The target is a hydrolase from Methylococcales, possibly a single domain of it.

Target sequence: MKNRFDLIIFDWDGTLMDSVDWIVHCIQQAAAECACDIPSAAAVKDIIGLSIDNATRQLFPGVDTETRQRLAEVYSKAFFSKQIGPADLFPGVTAMLERLRGDGFRLAVATGKKRAGLDQAIRGTGVADLFCTTRSSDQTASKPDPLMVAEILAELGIDKQRALLVGDSAHDMQMAANAGVAAAGVTCGAHSRETLQQYKPLLCLDYPTDLLELL

Starting minibinder sequence: GSPYDIEYYLYDQVKYIPDYKSMIEFFKDKGYLNDEEAEYLLNWFKENADDMTYDEIFEKIYYIIVGQ

Predicted structure:
Amino acid sequence: MKNRFDLIIFDWDGTLMDSVDWIVHCIQQAAAECACDIPSAAAVKDIIGLSIDNATRQLFPGVDTETRQRLAEVYSKAFFSKQIGPADLFPGVTAMLERLRGDGFRLAVATGKKRAGLDQAIRGTGVADLFCTTRSSDQTASKPDPLMVAEILAELGIDKQRALLVGDSAHDMQMAANAGVAAAGVTCGAHSRETLQQYKPLLCLDYPTDLLELL
Amino acid sequence: GSPYDIEYYLYDQVKYIPDYKSMIEFFKDKGYLNDEEAEYLLNWFKENADDMTYDEIFEKIYYIIVGQ
């Protein structure tokens, strides 16, 4: 895939940040605290990558808006109860991002997180300045809508044929397809290789750091 | 680590705002809260704010703002 791409767009949770198990724990804790039925780990993993609004609607059908907002609040408090640092990234991610920048790639993030939540997490890990731009769910339409990707491409002046979207979920794969950009799945996050491969991505990798050998 | 924390940054922006209604309006105007989130917070504080400190009020708003 040498010389094919100018832009790499990453998801955050489950792709760069090793956060899937922590997300599962925090959502299950929030459900218990709010006296809601506790979703299975598998059910939580299915929604990782969606906005919190869409995720809570799917996980807790039939709860009212007040309860969904309380679930989101309790979840966010649990998630940020630990200090996020560089060790929360998958091994080698910082070095990979630095190497890709040094090789001339432009880097972006497209996430289901809200802006303030992404900013809190990404600054804690120390890699924020490596990205040209980021998109969050509260700034634009949620995955799998292609709008996040379209906005990044327009801002950077990059042709969609020159962009690669890297993600760990079916939501990322569908967003890439809807945007007409190439996709790389990573199996280190929320969704299985079998799930990701149903979308016939250009690449299906174990970790995002595997890109260093292919790009 | 980071020399700047989003929680402290947001707190600094509202530290002279005297009440939860004005804090919520400020954050909504800045784009940190949507209409549904603001309505949830206003309704909750209507029933609960009398027993809360300023910092507790801010902290509840903050965990809606960071949203995951």

All structures here are predicted, and every verdict on binding is computed from them rather than measured.

The first candidate carries I64P in the binder's fourth helix, where Ile64 rests against target Glu73 and hydrogen bonds through its backbone to target Lys114. Computed binding goes down sharply, and the starting design is retained. The variant cannot be placed reliably on the target, probably because proline distorts the helix and its backbone contacts.

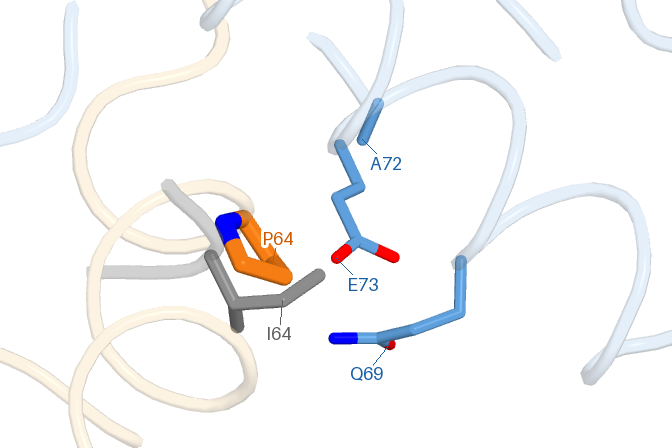
Binder substitution I64P, with the old side chain gray, the new one orange, and target Gln69, Ala72 and Glu73 blue. Here and below, any dashes link polar atoms that lie close in one sampled model; a bond that most other predictions lack is treated as absent in the text.

D5N/V66I changes binder Asp5, which grazes target Gln120, and binder Val66, which lies against target Phe80, Ala116 and Gly117 and shares a backbone hydrogen bond with Gly117. The modelled interface improves, making this the best design so far. Both new residues keep the old contacts. Elsewhere, binder Tyr4 and Gly67 gain backbone hydrogen bonds to target Gln120 and Lys114 respectively, while binder Ile65 loses its bond to Lys114 and binder Ile6 leaves target Asp119 and Arg123. The larger isoleucine may adjust how the binder sits, but neither substitution is tested alone.

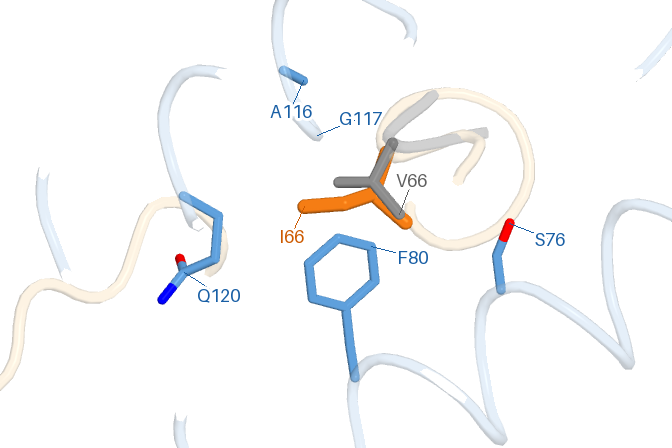
Binder V66I beside target Ser76, Phe80, Ala116, Gly117 and Gln120.

K60E/I64E replaces binder Lys60, which forms a salt bridge with target Glu73, and binder Ile64, which leans on the same glutamate. The predicted effect is strongly negative, and the pair is dropped. No dependable binding arrangement emerges, plausibly because both new carboxylates would be repelled by Glu73.

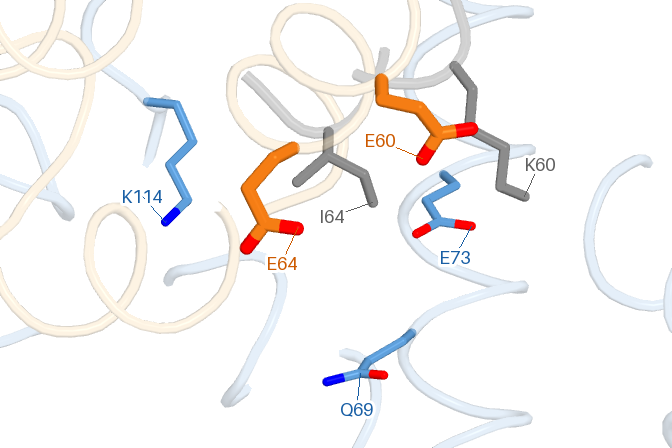
Binder K60E/I64E with target Gln69, Glu73 and Lys114.

Q68W alters the binder's C-terminal Gln68, which hydrogen bonds to target Asp13, Ser76 and Lys113 and touches target Tyr75 and Phe79. This is a far better predicted binder and becomes the best design so far. Trp68 nestles among target Ile23, Ile27, Ile47, Ser51, Ile52, Ala55 and Tyr75 and hydrogen bonds to the backbone of target Leu50. Binder Tyr63 gains contact with Ser76, and a backbone bond to target Lys114 passes from binder Gly67 back to Ile65. The indole likely suits this largely hydrophobic pocket because it buries a broad nonpolar surface while still offering a hydrogen bond donor.

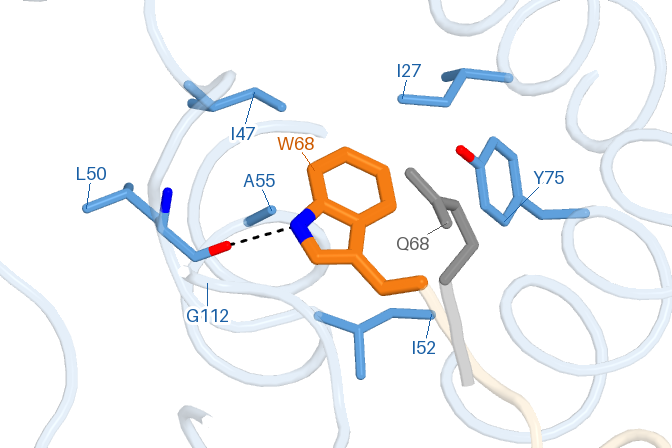
Binder Q68W among target Ile27, Ile47, Leu50, Ile52, Ala55, Tyr75 and Gly112.

E36D shortens Glu36 in the binder's third helix. On the target, this glutamate forms salt bridges with Arg57 and Arg68, touches Thr65, hydrogen bonds to Gln69 and sits near the like-charged Asp53. The substitution is predicted to be harmless but is not adopted. Asp36 only brushes Gln69, so the salt bridges may be worth little, or relief from Asp53 may offset their loss.

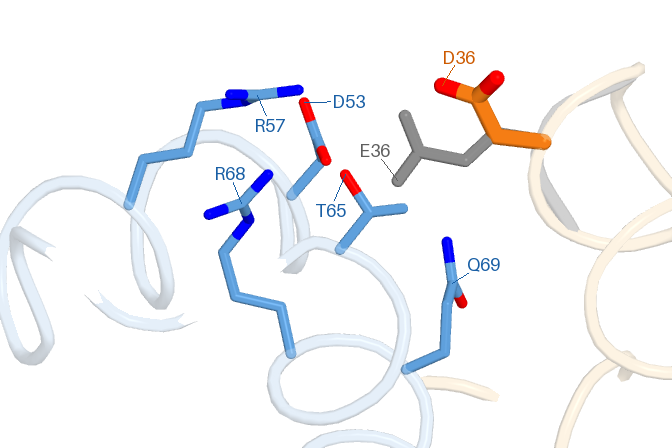
Binder E36D with target Asp53, Arg57, Thr65, Arg68 and Gln69.

E36D/Y40F repeats that shortening and also changes binder Tyr40, which contacts target Glu66 and Gln69 and hydrogen bonds to target Glu73. The modelled interface deteriorates, so neither is kept. Asp36 again withdraws, while Phe40 touches target Glu66, Gln69 and Arg70 but cannot bond to Glu73. Since E36D alone is neutral, the missing hydroxyl is the likely cause.

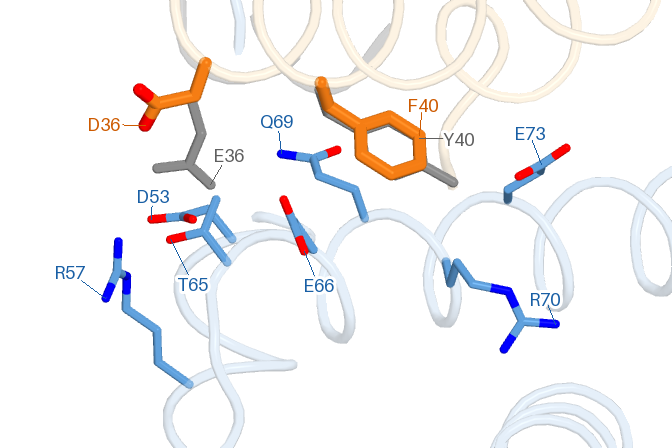
Binder E36D/Y40F near target Asp53, Arg57, Thr65, Glu66, Gln69, Arg70 and Glu73.

F26Y adds a hydroxyl to Phe26 in the binder's second helix, a residue with no consistent target contact. Computed binding stays about level, and phenylalanine remains. Tyr26 does not engage the target either, which probably explains the indifference.

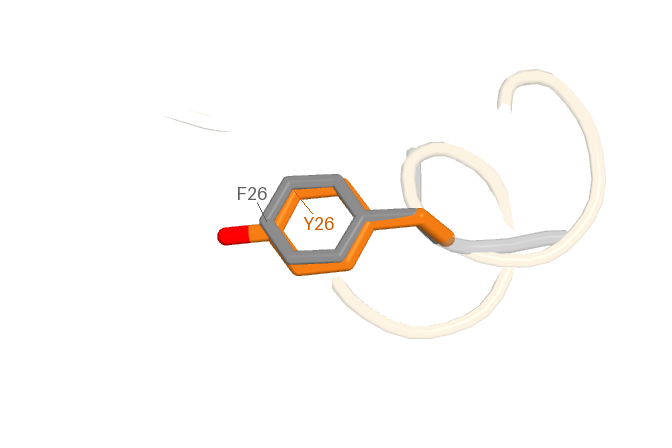
Binder F26Y, with no target residue near enough to draw.

Y4W enlarges binder Tyr4, a loop residue that lies along target Asp119, Gln120 and Arg123 and bonds to Gln120 through its backbone. The predicted effect is neutral, and tyrosine stays. Trp4 holds Asp119 and Arg123 but loses Gln120, and binder Pro3 leaves target Gln83. The broader ring may make up for these losses.

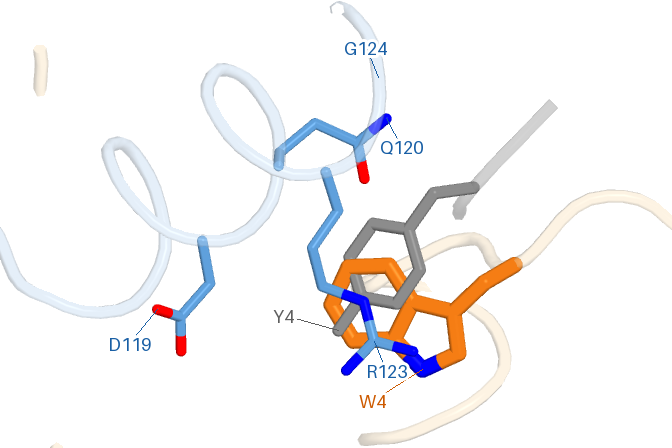
Binder Y4W beside target Asp119, Gln120, Arg123 and Gly124.

E36Q/I66F/G67F neutralizes the binder's salt-bridging Glu36 and puts aromatic rings at its Ile66, which meets target Phe80, Ala116 and Gly117, and its Gly67, whose backbone bonds to target Ser76. The combination is predicted to be very harmful and is discarded. The binder's placement becomes uncertain, leaving no contacts to interpret. Crowding next to binder Trp68, or loss of glycine's flexibility, is plausible, though no single substitution can be blamed.

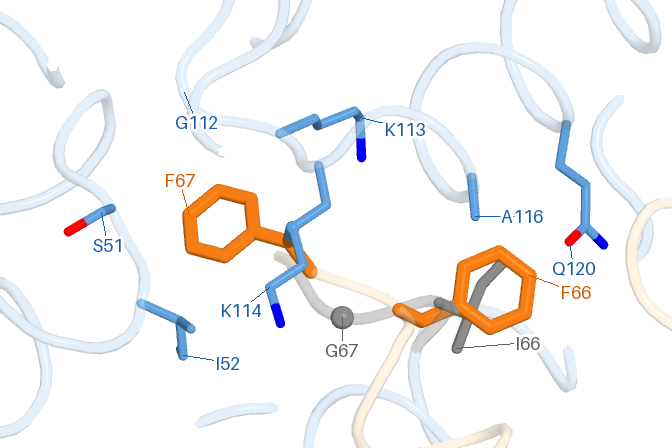
Binder I66F/G67F with target Ser51, Ile52, Gly112, Lys113, Lys114, Ala116 and Gln120.

E36T/K60I removes the charges that pair binder Glu36 with target Arg57 and Arg68, and binder Lys60 with target Glu73. Computed binding goes down, leaving the best design so far unchanged. Thr36 skims target Thr65 and Gln69, and Ile60 scarcely reaches Glu73, although binder Ile66 gains target Gln120. Because E36D sheds its salt bridges without penalty, losing the Lys60 bridge is the likelier cause.

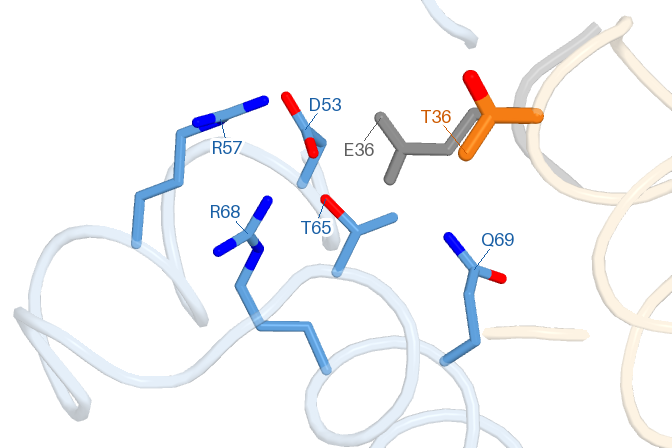
Binder E36T with target Asp53, Arg57, Thr65, Arg68 and Gln69.

F26Y/K30E/E36D revisits the binder's noncontacting Phe26 and salt-bridging Glu36, and reverses the charge of its Lys30, whose backbone bonds to target Arg115. The modelled interface is about as good as before, and the set is not carried forward. Tyr26 stays unengaged and Asp36 makes only glancing contacts. Glu30 keeps the bond to Arg115, presumably because a backbone interaction depends little on the side chain.

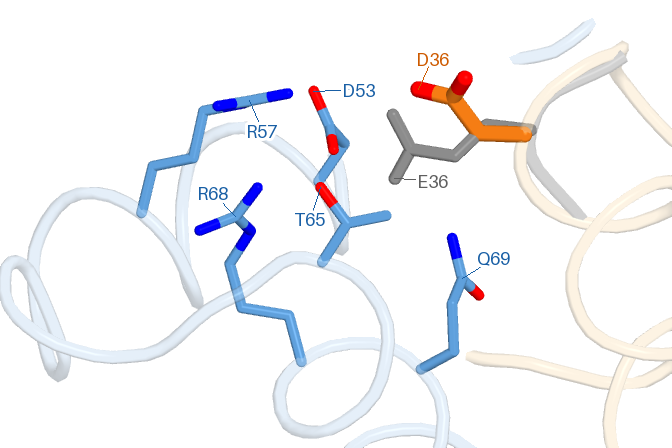
Binder E36D near target Asp53, Arg57, Thr65, Arg68 and Gln69.

P3Y replaces binder Pro3, which touches target Gln83 from the N-terminal loop. Computed binding hardly moves, so proline is retained. Tyr3 touches the same residue, suggesting that its extra bulk finds nothing more to grip.

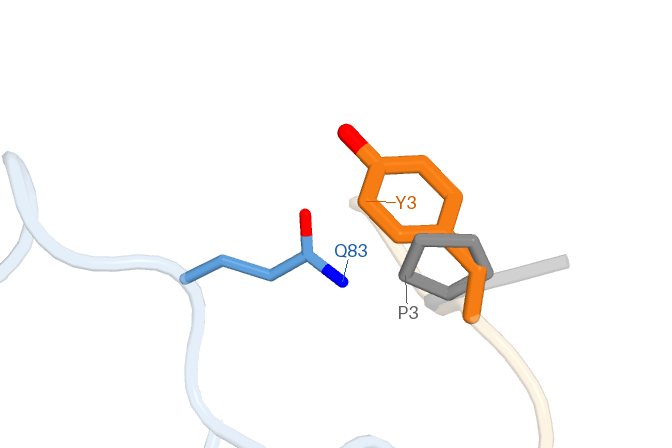
Binder P3Y next to target Gln83.

Y4H/E37T changes binder Tyr4, lying along target Asp119, Gln120 and Arg123, and binder Glu37, salt-bridged to target Lys114. This candidate is a poorer predicted binder and is set aside. His4 only grazes Gln120, and Thr37 has faint contact with target Gln69 and Lys114. Binder Pro3 and Ile65 also lose contacts, while binder Ile6 gains Asp119 and Trp68 gains a backbone bond to target Lys113. The smaller ring, the missing salt bridge or both could be responsible.

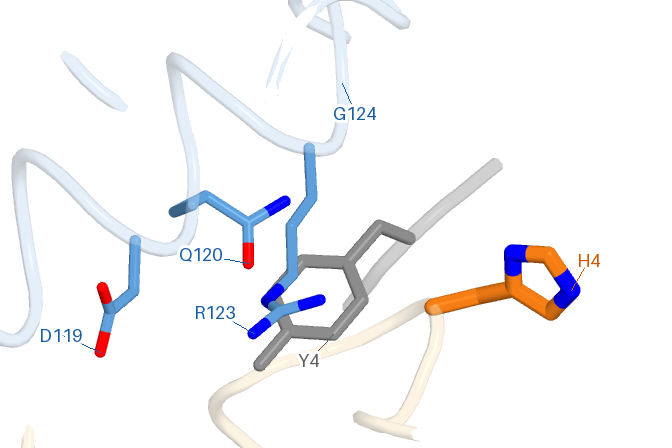
Binder Y4H beside target Asp119, Gln120, Arg123 and Gly124.

Y9E/K30E/I66M alters the binder's Tyr9, which has no lasting target contact, its Lys30, backbone-bonded to target Arg115, and its Ile66, set against target Phe80, Ala116 and Gly117. Computed binding goes up, and all three enter the best design so far. Glu9 forms a salt bridge from the first helix to target Arg123, and Glu30 keeps the backbone bond. Met66 contacts target Phe80, Ala116 and Gln120, giving up the contact and backbone bond with Gly117. K30E appeared earlier in a neutral set, so the new bridge or methionine's flexible fit is the likelier source, though neither is isolated.

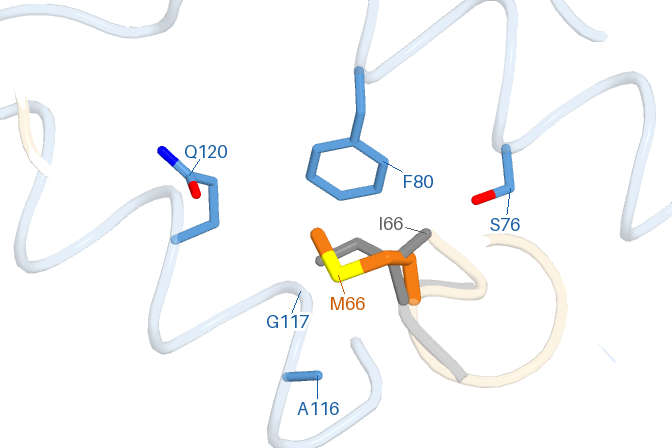
Binder I66M with target Ser76, Phe80, Ala116, Gly117 and Gln120.

E37D/K60L/I64A changes binder Glu37, the partner of target Lys114, along with binder Lys60 and Ile64, which both touch target Glu73. The modelled interface deteriorates greatly, and none is kept. Asp37 preserves its salt bridge but sits near the like charge of target Asp53. Leu60 touches Glu73 without pairing with its charge, and Ala64 retains only the backbone bond to Lys114. Binder Tyr32 loses its bond to Lys114, and binder Glu36 loses target Thr65 and Arg68. Stripping partners from Glu73 probably contributes, perhaps compounded by the new repulsion.

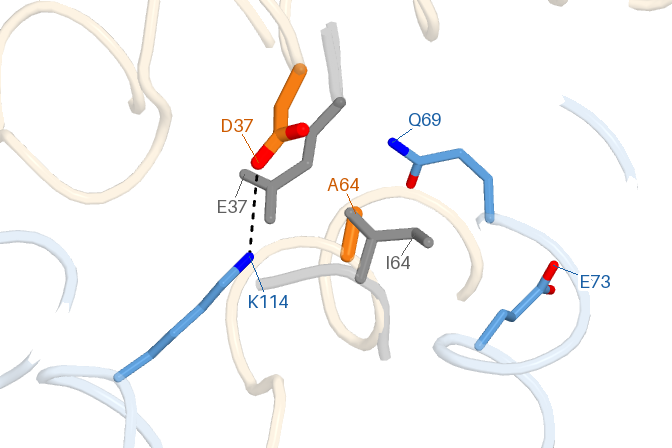
Binder E37D/I64A with target Gln69, Glu73 and Lys114.

P3E/I65V replaces binder Pro3, next to target Gln83, and binder Ile65, whose backbone bonds to target Lys114. The pair is predicted to be harmless but is not taken up. Glu3 just brushes Gln83, and Val65 lightly touches target Lys114 and Ala116 without the bond. Neither original contact seems essential.

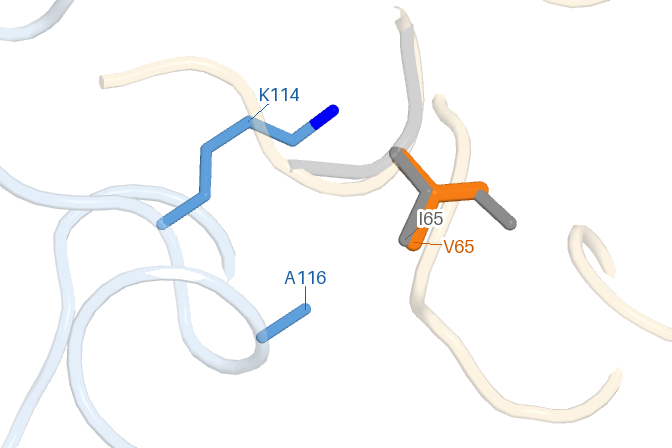
Binder I65V near target Lys114 and Ala116.

P3S puts a small polar residue where binder Pro3 meets target Gln83. The predicted effect is negligible, and proline stays. Ser3 has no persistent target contact, again suggesting that this position contributes little.

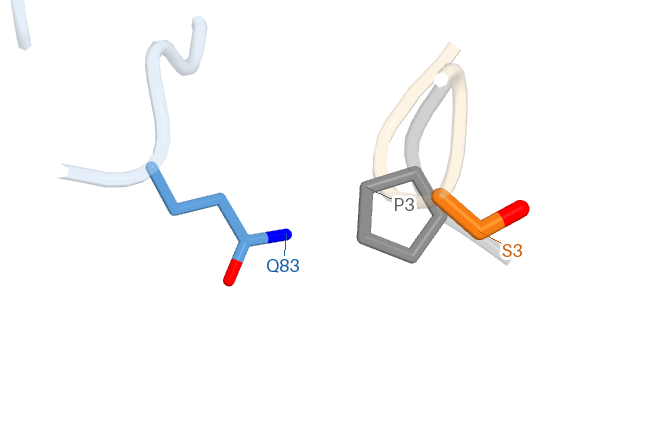
Binder P3S beside target Gln83.

The best design overall carries D5N/Y9E/K30E/V66M/Q68W relative to the start. It is a far better predicted binder, and its interface is modelled with confidence.

Final sequence: GSPYNIEYELYDQVKYIPDYKSMIEFFKDEGYLNDEEAEYLLNWFKENADDMTYDEIFEKIYYIIMGW

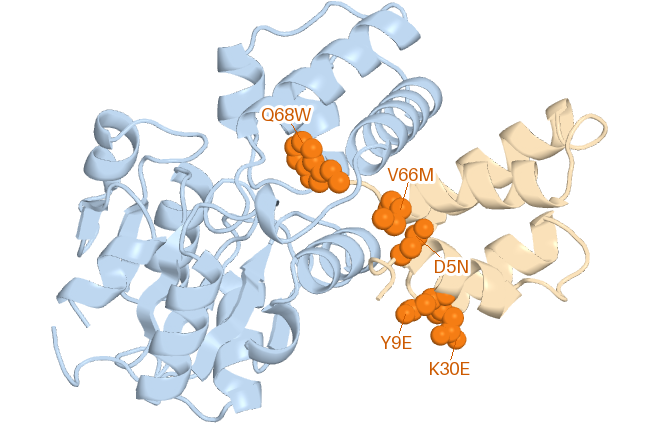
The whole final complex, with the target pale blue, the binder pale orange and side chains that differ from the start as orange spheres.

The predictions favor, above all, tryptophan at binder position 68, filling the target pocket lined by Ile23, Ile27, Ile47, Ile52 and Tyr75. They also favor surrounding target Glu73 with a positive charge at binder position 60, a tyrosine hydroxyl at 40 and a substantial nonpolar side chain at 64. The better designs place methionine or isoleucine at binder position 66 against target Phe80 and Ala116, a large aromatic at 4, and glutamates at 9 and 37 facing target Arg123 and Lys114. Apart from Trp68, these preferences rest mostly on combined substitutions.

Binder positions 3, 26, 30 and 65 tolerate the changes tried, and position 36 accepts aspartate despite losing its salt bridges. The predictions disfavor proline at binder position 64, acidic residues facing target Glu73, and removal of that glutamate's polar partners. Less certainly, they also disfavor bulky rings at binder positions 66 and 67, where the chain leads into the tryptophan pocket.